# Side-chain recognition between a nanobody and a head-to-tail stopper

The target is a head-to-tail stopper protein, with the sequence: MSRHRRGIPAVFDVEHLPFNGTGADDYGNDVESWGEPDPRKFVTFIDPQSDELDLPGHIRDSVDVGIIVLPDFGPVSPRDREVIDGTVYDVVGQPKDYTRIPSLTGGGCYVVTLKVVKSS

The starting nanobody, numbered sequentially along its chain, is: QVQLQESGGGLVQPGGSLRLSCAASGFTFSKSFMYWVRQAPEKGLEWVSTIGLNNKNTYYKDSVKGRFTVSRDNAKNTLYLQMNSLKPEDAAQYYCAKISLVYDDYYGEDYLEEYRGQGTQVTVSS

A model of the two together, with the target as the first chain:
Amino acid sequence: MSRHRRGIPAVFDVEHLPFNGTGADDYGNDVESWGEPDPRKFVTFIDPQSDELDLPGHIRDSVDVGIIVLPDFGPVSPRDREVIDGTVYDVVGQPKDYTRIPSLTGGGCYVVTLKVVKSS
Amino acid sequence: QVQLQESGGGLVQPGGSLRLSCAASGFTFSKSFMYWVRQAPEKGLEWVSTIGLNNKNTYYKDSVKGRFTVSRDNAKNTLYLQMNSLKPEDAAQYYCAKISLVYDDYYGEDYLEEYRGQGTQVTVSS
Repeated sequence: MSRHRRGIPAVFDVEHLPFNGTGADDYGNDVESWGEPDPRKFVTFIDPQSDELDLPGHIRDSVDVGIIVLPDFGPVSPRDREVIDGTVYDVVGQPKDYTRIPSLTGGGCYVVTLKVVKSS
Repeated sequence: QVQLQESGGGLVQPGGSLRLSCAASGFTFSKSFMYWVRQAPEKGLEWVSTIGLNNKNTYYKDSVKGRFTVSRDNAKNTLYLQMNSLKPEDAAQYYCAKISLVYDDYYGEDYLEEYRGQGTQVTVSS
């Protein structure tokens, strides 16, 4: 029984909102919509504004934060949203596969990069 | 540059207590999740505890739950681990850790980097 000795577990809550596309509101205006919240778990926040590599090569100027997720997180697509502690984030791009984390996650993981959405 | 410095280890008898500290600098501590990990001789790193941005978001490996308490003081850029009811299996080098997203100019890609301090030794003698 060694699963309790694996790397950092995915214990933090997130609600995943799949993008449903553009619909219309009660006044006929085009509006984007997201589906029912899907509760998921993530490993950690990663602040992409860390000063370790804030040089001109920073890949995602439009990214506010990243989260590390494990392979069983579930599908994620661009335009999906993640809700964490009441804050709504747009998923920016496709999740990235990172295998260079030494032993803390116990294997492969993905980074989902996020941009804060102003909640209305 | 990220710098982490652990202190507070030592020799205790079973059932004893220690309080570890981790001084952090070179990054915005209050916006970073922090971890305690440990390594016994000839063993891999083992996750011990995670703390989110405040002292209410704490998680523990099952074997230390109820005995260890992780906490942080964001005004002092310091992470703590209070260890009570210590057992021989808790003996290890303890590290505080953080994970960052780092851009690799060579591959043109982001990668994840783990940062740890030098560690502090906890020895439990029966």

All structures and effects on binding are computed estimates that have not been tested by experiment.

## 1. F27A and T50Y

The bottom line on F27A with T50Y is poorer predicted binding. In the parent, CDR2 residue T50 rests against target F12, while F27 in CDR1 has no stable partner. A tyrosine may be too bulky beside F12, but the variant cannot be placed reliably on the target, so neither substitution can be singled out. The starting design remains the parent.

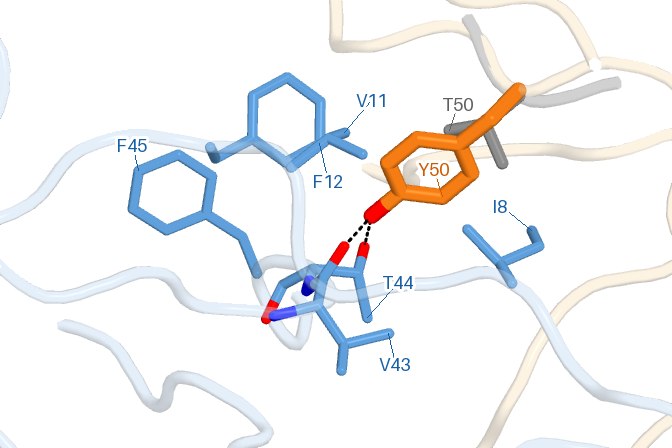
T50Y near target V11, F12 and T44, with the old side chain gray, the new one orange and target residues blue. Here and below, any dashes link polar atoms that lie close in one sampled model; some don't hold up in repeat predictions, and the text doesn't count them.

## 2. Y103L and E114M

If the parent receives Y103L and E114M, it is expected to bind about as strongly. CDR3 position 103 makes no lasting contact as either residue. Binder M114 keeps the glutamate's contact with target L104 and also reaches I8. The pose shifts, and binder W47 replaces Y35 in hydrogen bonding to target T44, so gains and losses may cancel. Neither substitution is kept.

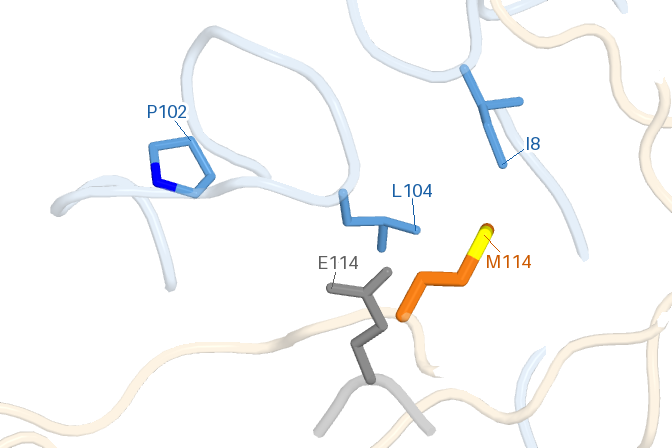
E114M beside target I8, P102 and L104.

## 3. G108D and E113K

Grafting G108D and E113K onto the parent improves its modelled grip. Neither CDR3 position engaged the target before; now D108 only grazes target I59, and K113 has no regular partner. Elsewhere, framework residues G44, E46 and W47 gain contacts with target R6 and G7, while binder D104 loses its salt bridge to target R100. The benefit may therefore be indirect. Both substitutions are carried forward.

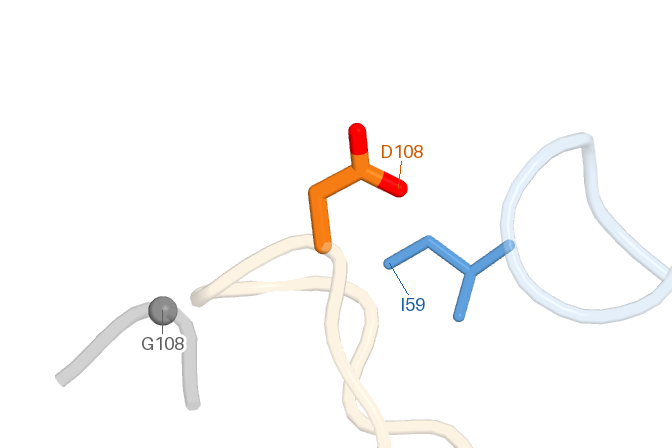
G108D near target I59, with the old binder laid onto the new pose.

## 4. T28G and E114F

The T28G and E114F pair seems to hurt predicted binding. The parent's T28 lies against target S50 and shares a backbone hydrogen bond with it, whereas glycine scarcely reaches it. Binder F114 still meets target L104 but cannot reproduce the glutamate's hydrogen bond to that residue's backbone. Either polar loss could be responsible, and the parent stands.

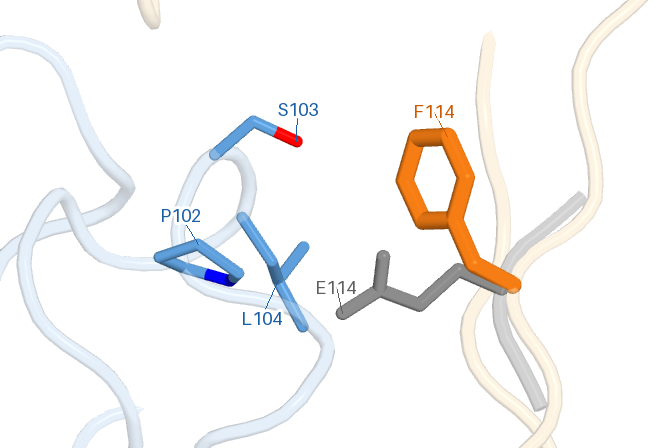
E114F beside target P102, S103 and L104.

## 5. D105P

For D105P, the prediction comes down to improved binding. The CDR3 aspartate has no persistent contact, and the proline merely brushes target H58. Binder Q1 gains a backbone hydrogen bond to target D54, and binder D110 settles against target Y98. Proline restricts the backbone and may favor a loop shape that suits this surface. P105 joins the parent.

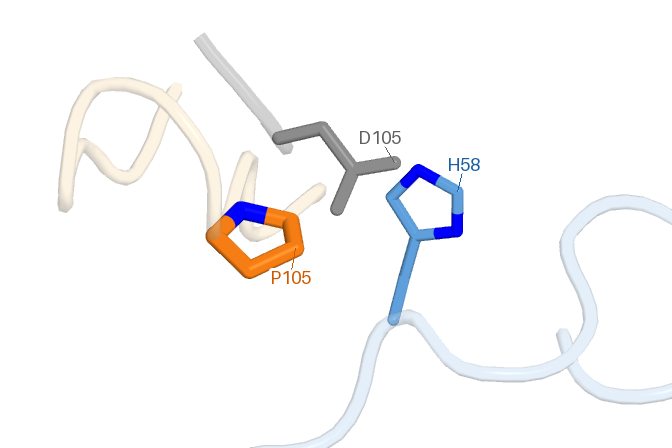
D105P near target H58.

## 6. N57R and L101I

With N57R and L101I, the binder is expected to bind less strongly. Locally, little looks amiss: binder R57 meets target F12 more fully than the asparagine does and pairs with target D85, while I101 retains the leucine's contacts with target I46 and V111. The pose shifts, however, and the backbone hydrogen bond between binder W47 and target R6 is among the losses, which may outweigh the new salt bridge. The variant is set aside.

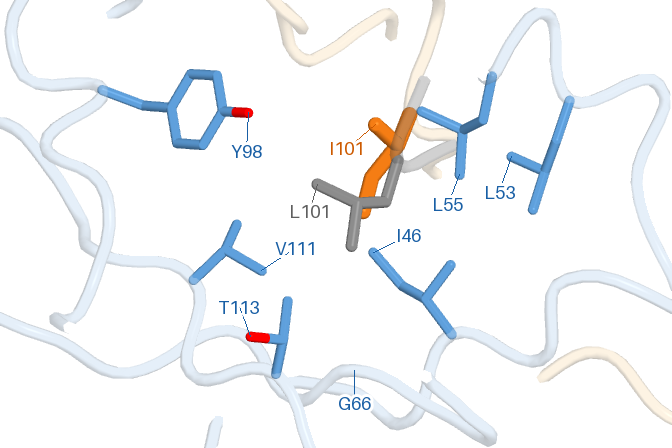
L101I among target I46, Y98 and V111.

## 7. Y59M and D110Y

Introducing Y59M and D110Y greatly loosens the predicted grip. Binder M59 covers target V11 and F12, as the tyrosine does. The parent's D110 forms a salt bridge with target R60 and a backbone hydrogen bond to Y98, but Y110 retains only a glancing contact with Y98, and the pose moves. Loss of the charge pair is a plausible cause, though it is not tested alone. Neither substitution is retained.

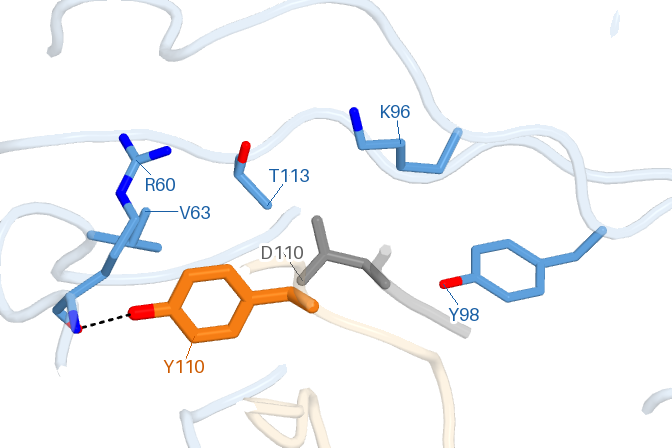
D110Y near target R60, K96 and Y98.

## 8. Y35L and Y103M

Y35L with Y103M appears to do great harm to modelled binding. Binder L35 still touches target I8 but lacks the hydroxyl that bonds to target T44. Binder Y103, which in this parent lies against target H58 and R60, gives way to a methionine at target I101 and P102. The pose is different altogether, suggesting that one or both tyrosines help orient the nanobody. Both tyrosines stay.

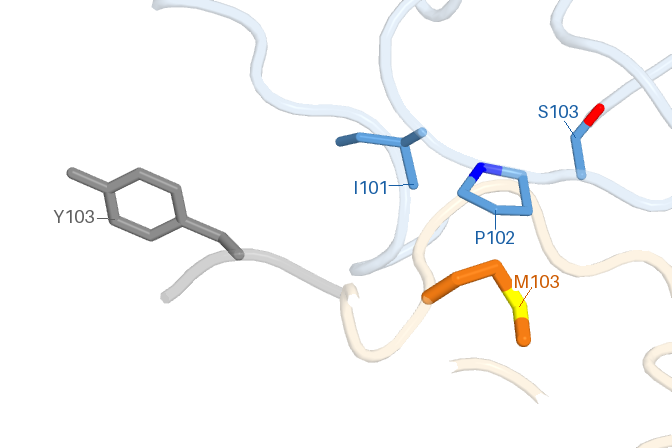
Y103M near target I101, P102 and S103, with the old binder laid onto the new pose.

## 9. F33P

The net prediction for F33P is essentially unaffected binding. In CDR1, proline contacts target F12 and F45 just as phenylalanine does, so an aromatic ring seems dispensable here. New contacts, including binder L53 with target F45, may offset losses such as binder V37 with target L104. The parent keeps F33.

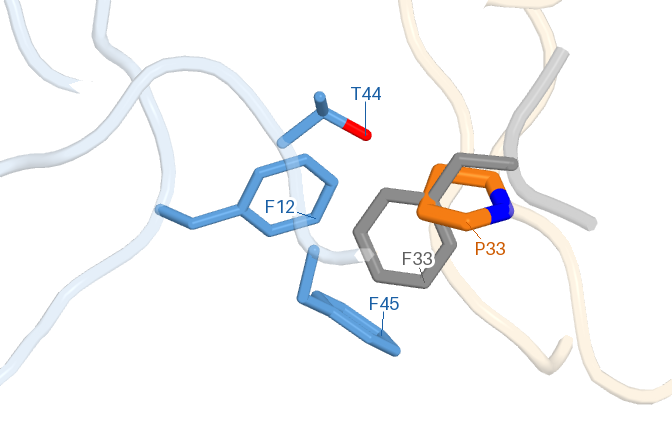
F33P beside target F12, T44 and F45.

## 10. G26D and Y103T

If G26D and Y103T are made together, the binder is predicted to bind far less strongly. D26 loses the glycine's faint contact with target L53 and D54. T103 leaves target H58 and R60 and only skims Q49 and L55, while the shifted pose separates binder T28 from target S50. Threonine may be too short to stand in for tyrosine, although D26 could also contribute. The parent is unchanged.

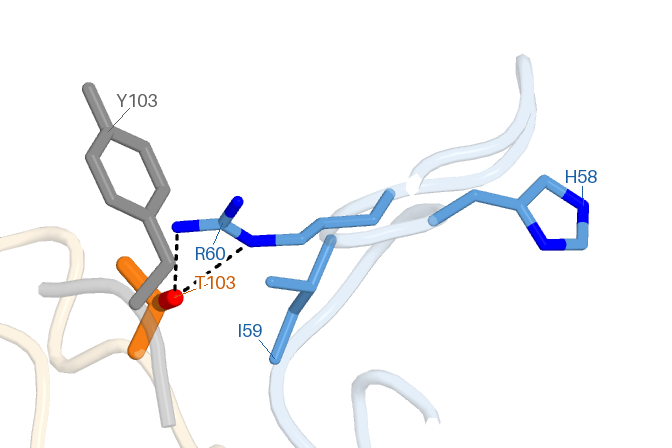
Y103T with target H58, I59 and R60.

## 11. I99Y

Placing I99Y in the parent loosens its computed hold. The tyrosine preserves the isoleucine's contacts with target I68 and L104 and adds I8, yet binder T28 and K31 both let go of target S50. Accommodating the larger ring may come at the expense of CDR1. The substitution is dropped.

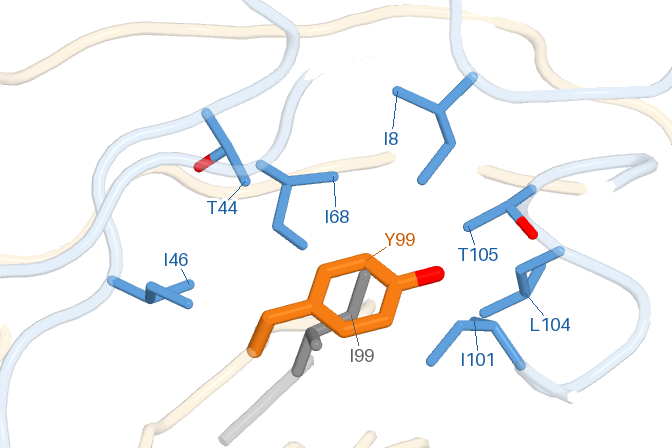
I99Y among target I8, T44, I68 and L104.

## 12. K113E and E114I

K113E with E114I seems to hurt predicted binding severely. Binder position 113 has no consistent partner with either charge. The parent's E114 hydrogen bonds to target S103 and the backbone of L104, whereas isoleucine offers only nonpolar contact with L104, and the pose shifts. These lost bonds may matter, since the tolerated methionine of variant 2 replaced a glutamate that did not yet make them. The charge reversal may also contribute, and neither substitution is kept.

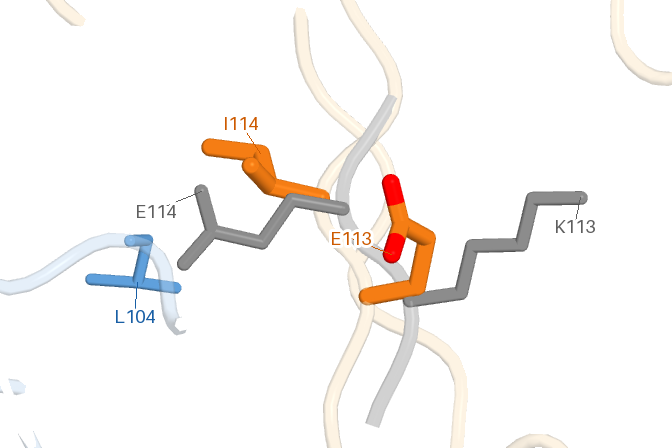
E114I and K113E with target L104, the old binder laid onto the new pose.

## 13. F33P and P105D

The verdict on F33P with P105D is poorer predicted binding. Binder P33 again maintains contact with target F12 and F45, while D105 gives up the proline's light touch on target H58. The pose shifts, breaking the bonds from binder Q1 and T28 to target D54 and S50. Since F33P alone is neutral and D105P alone is favorable, removing P105 is the likelier cause. The parent stands.

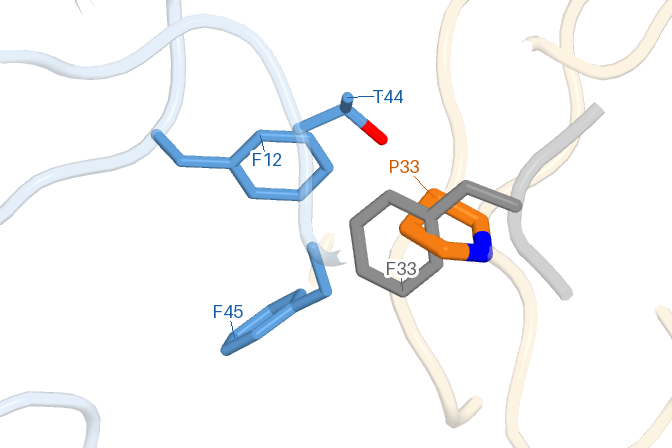
F33P near target F12, T44 and F45.

## 14. F33D and I99Q

Given F33D and I99Q, the binder is expected to bind more strongly. D33 stays against target F12, meets T44, and trades the phenylalanine's packing against F45 for a hydrogen bond to its backbone. Q99 leaves the isoleucine's partners, target I68 and L104, to hydrogen bond with T44. Binder Y35 also gains a bond to the backbone of target V43. Polar side chains apparently suit this strand by satisfying groups that hydrocarbons can only cover. Both substitutions are carried forward, their separate shares unknown.

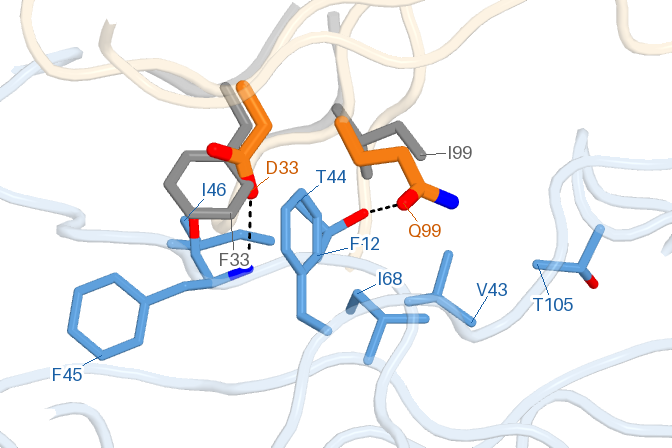
I99Q and F33D near target F12, V43, T44 and F45.

## 15. Y103F

Grafting Y103F onto the parent sharply weakens its predicted grip. The tyrosine lies against target I59 and R60, whereas the phenylalanine, in a different pose, contacts target L104 and shares a backbone hydrogen bond with it. Only a hydroxyl is removed. Its polarity may suit the surroundings of R60, but it makes no identified hydrogen bond, so the contacts do not fully explain the effect. Y103 is retained.

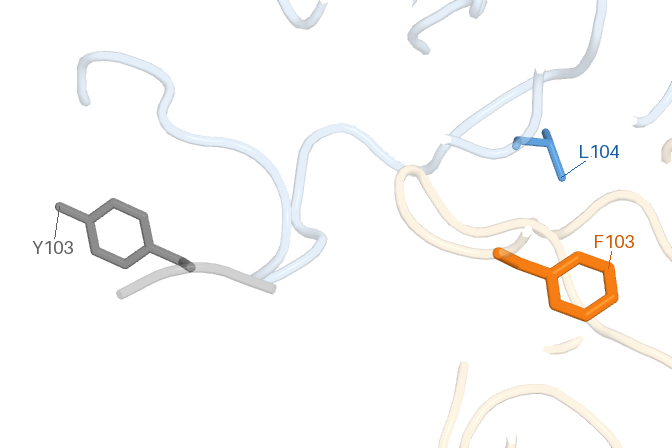
Y103F beside target L104, with the old binder laid onto the new pose.

## What the target favors

The best design is variant 14, which carries F33D, I99Q, D105P, G108D and E113K. It is predicted to bind far better than the start, through a confidently modelled interface.

Its sequence is: QVQLQESGGGLVQPGGSLRLSCAASGFTFSKSDMYWVRQAPEKGLEWVSTIGLNNKNTYYKDSVKGRFTVSRDNAKNTLYLQMNSLKPEDAAQYYCAKQSLVYDPYYDEDYLKEYRGQGTQVTVSS

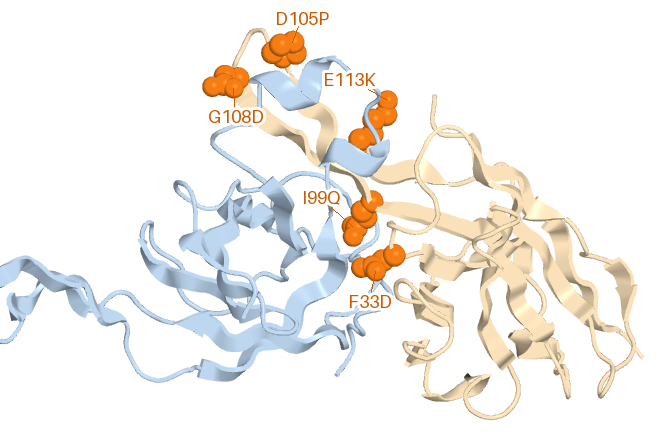
The final complex, with the target pale blue, the binder pale orange and side chains that differ from the start as orange spheres.

The predictions favor hydrogen-bonding side chains facing target V43 to F45, supplied by binder D33, Y35 and Q99. Nonpolar contacts surround them: binder W47 covers target I8 and P9, T50 and Y59 cover V11 and F12, L101 meets I46 and V111, and L112 meets I68 and Y98.

In CDR3, the models prefer tyrosine at 103 and an acid at 110 beside target R60, proline at 105, and glutamate at 114 to bond with the backbone of target L104. Binder D108 and K113 are favored as a pair despite little direct contact.

The predictions argue against replacing binder Y103 once it is engaged, even with phenylalanine, and against a bulky ring at 99 or possibly 50. They also disfavor trading established polar bonds for hydrophobic contact, and any local gain that pulls binder T28 away from target S50.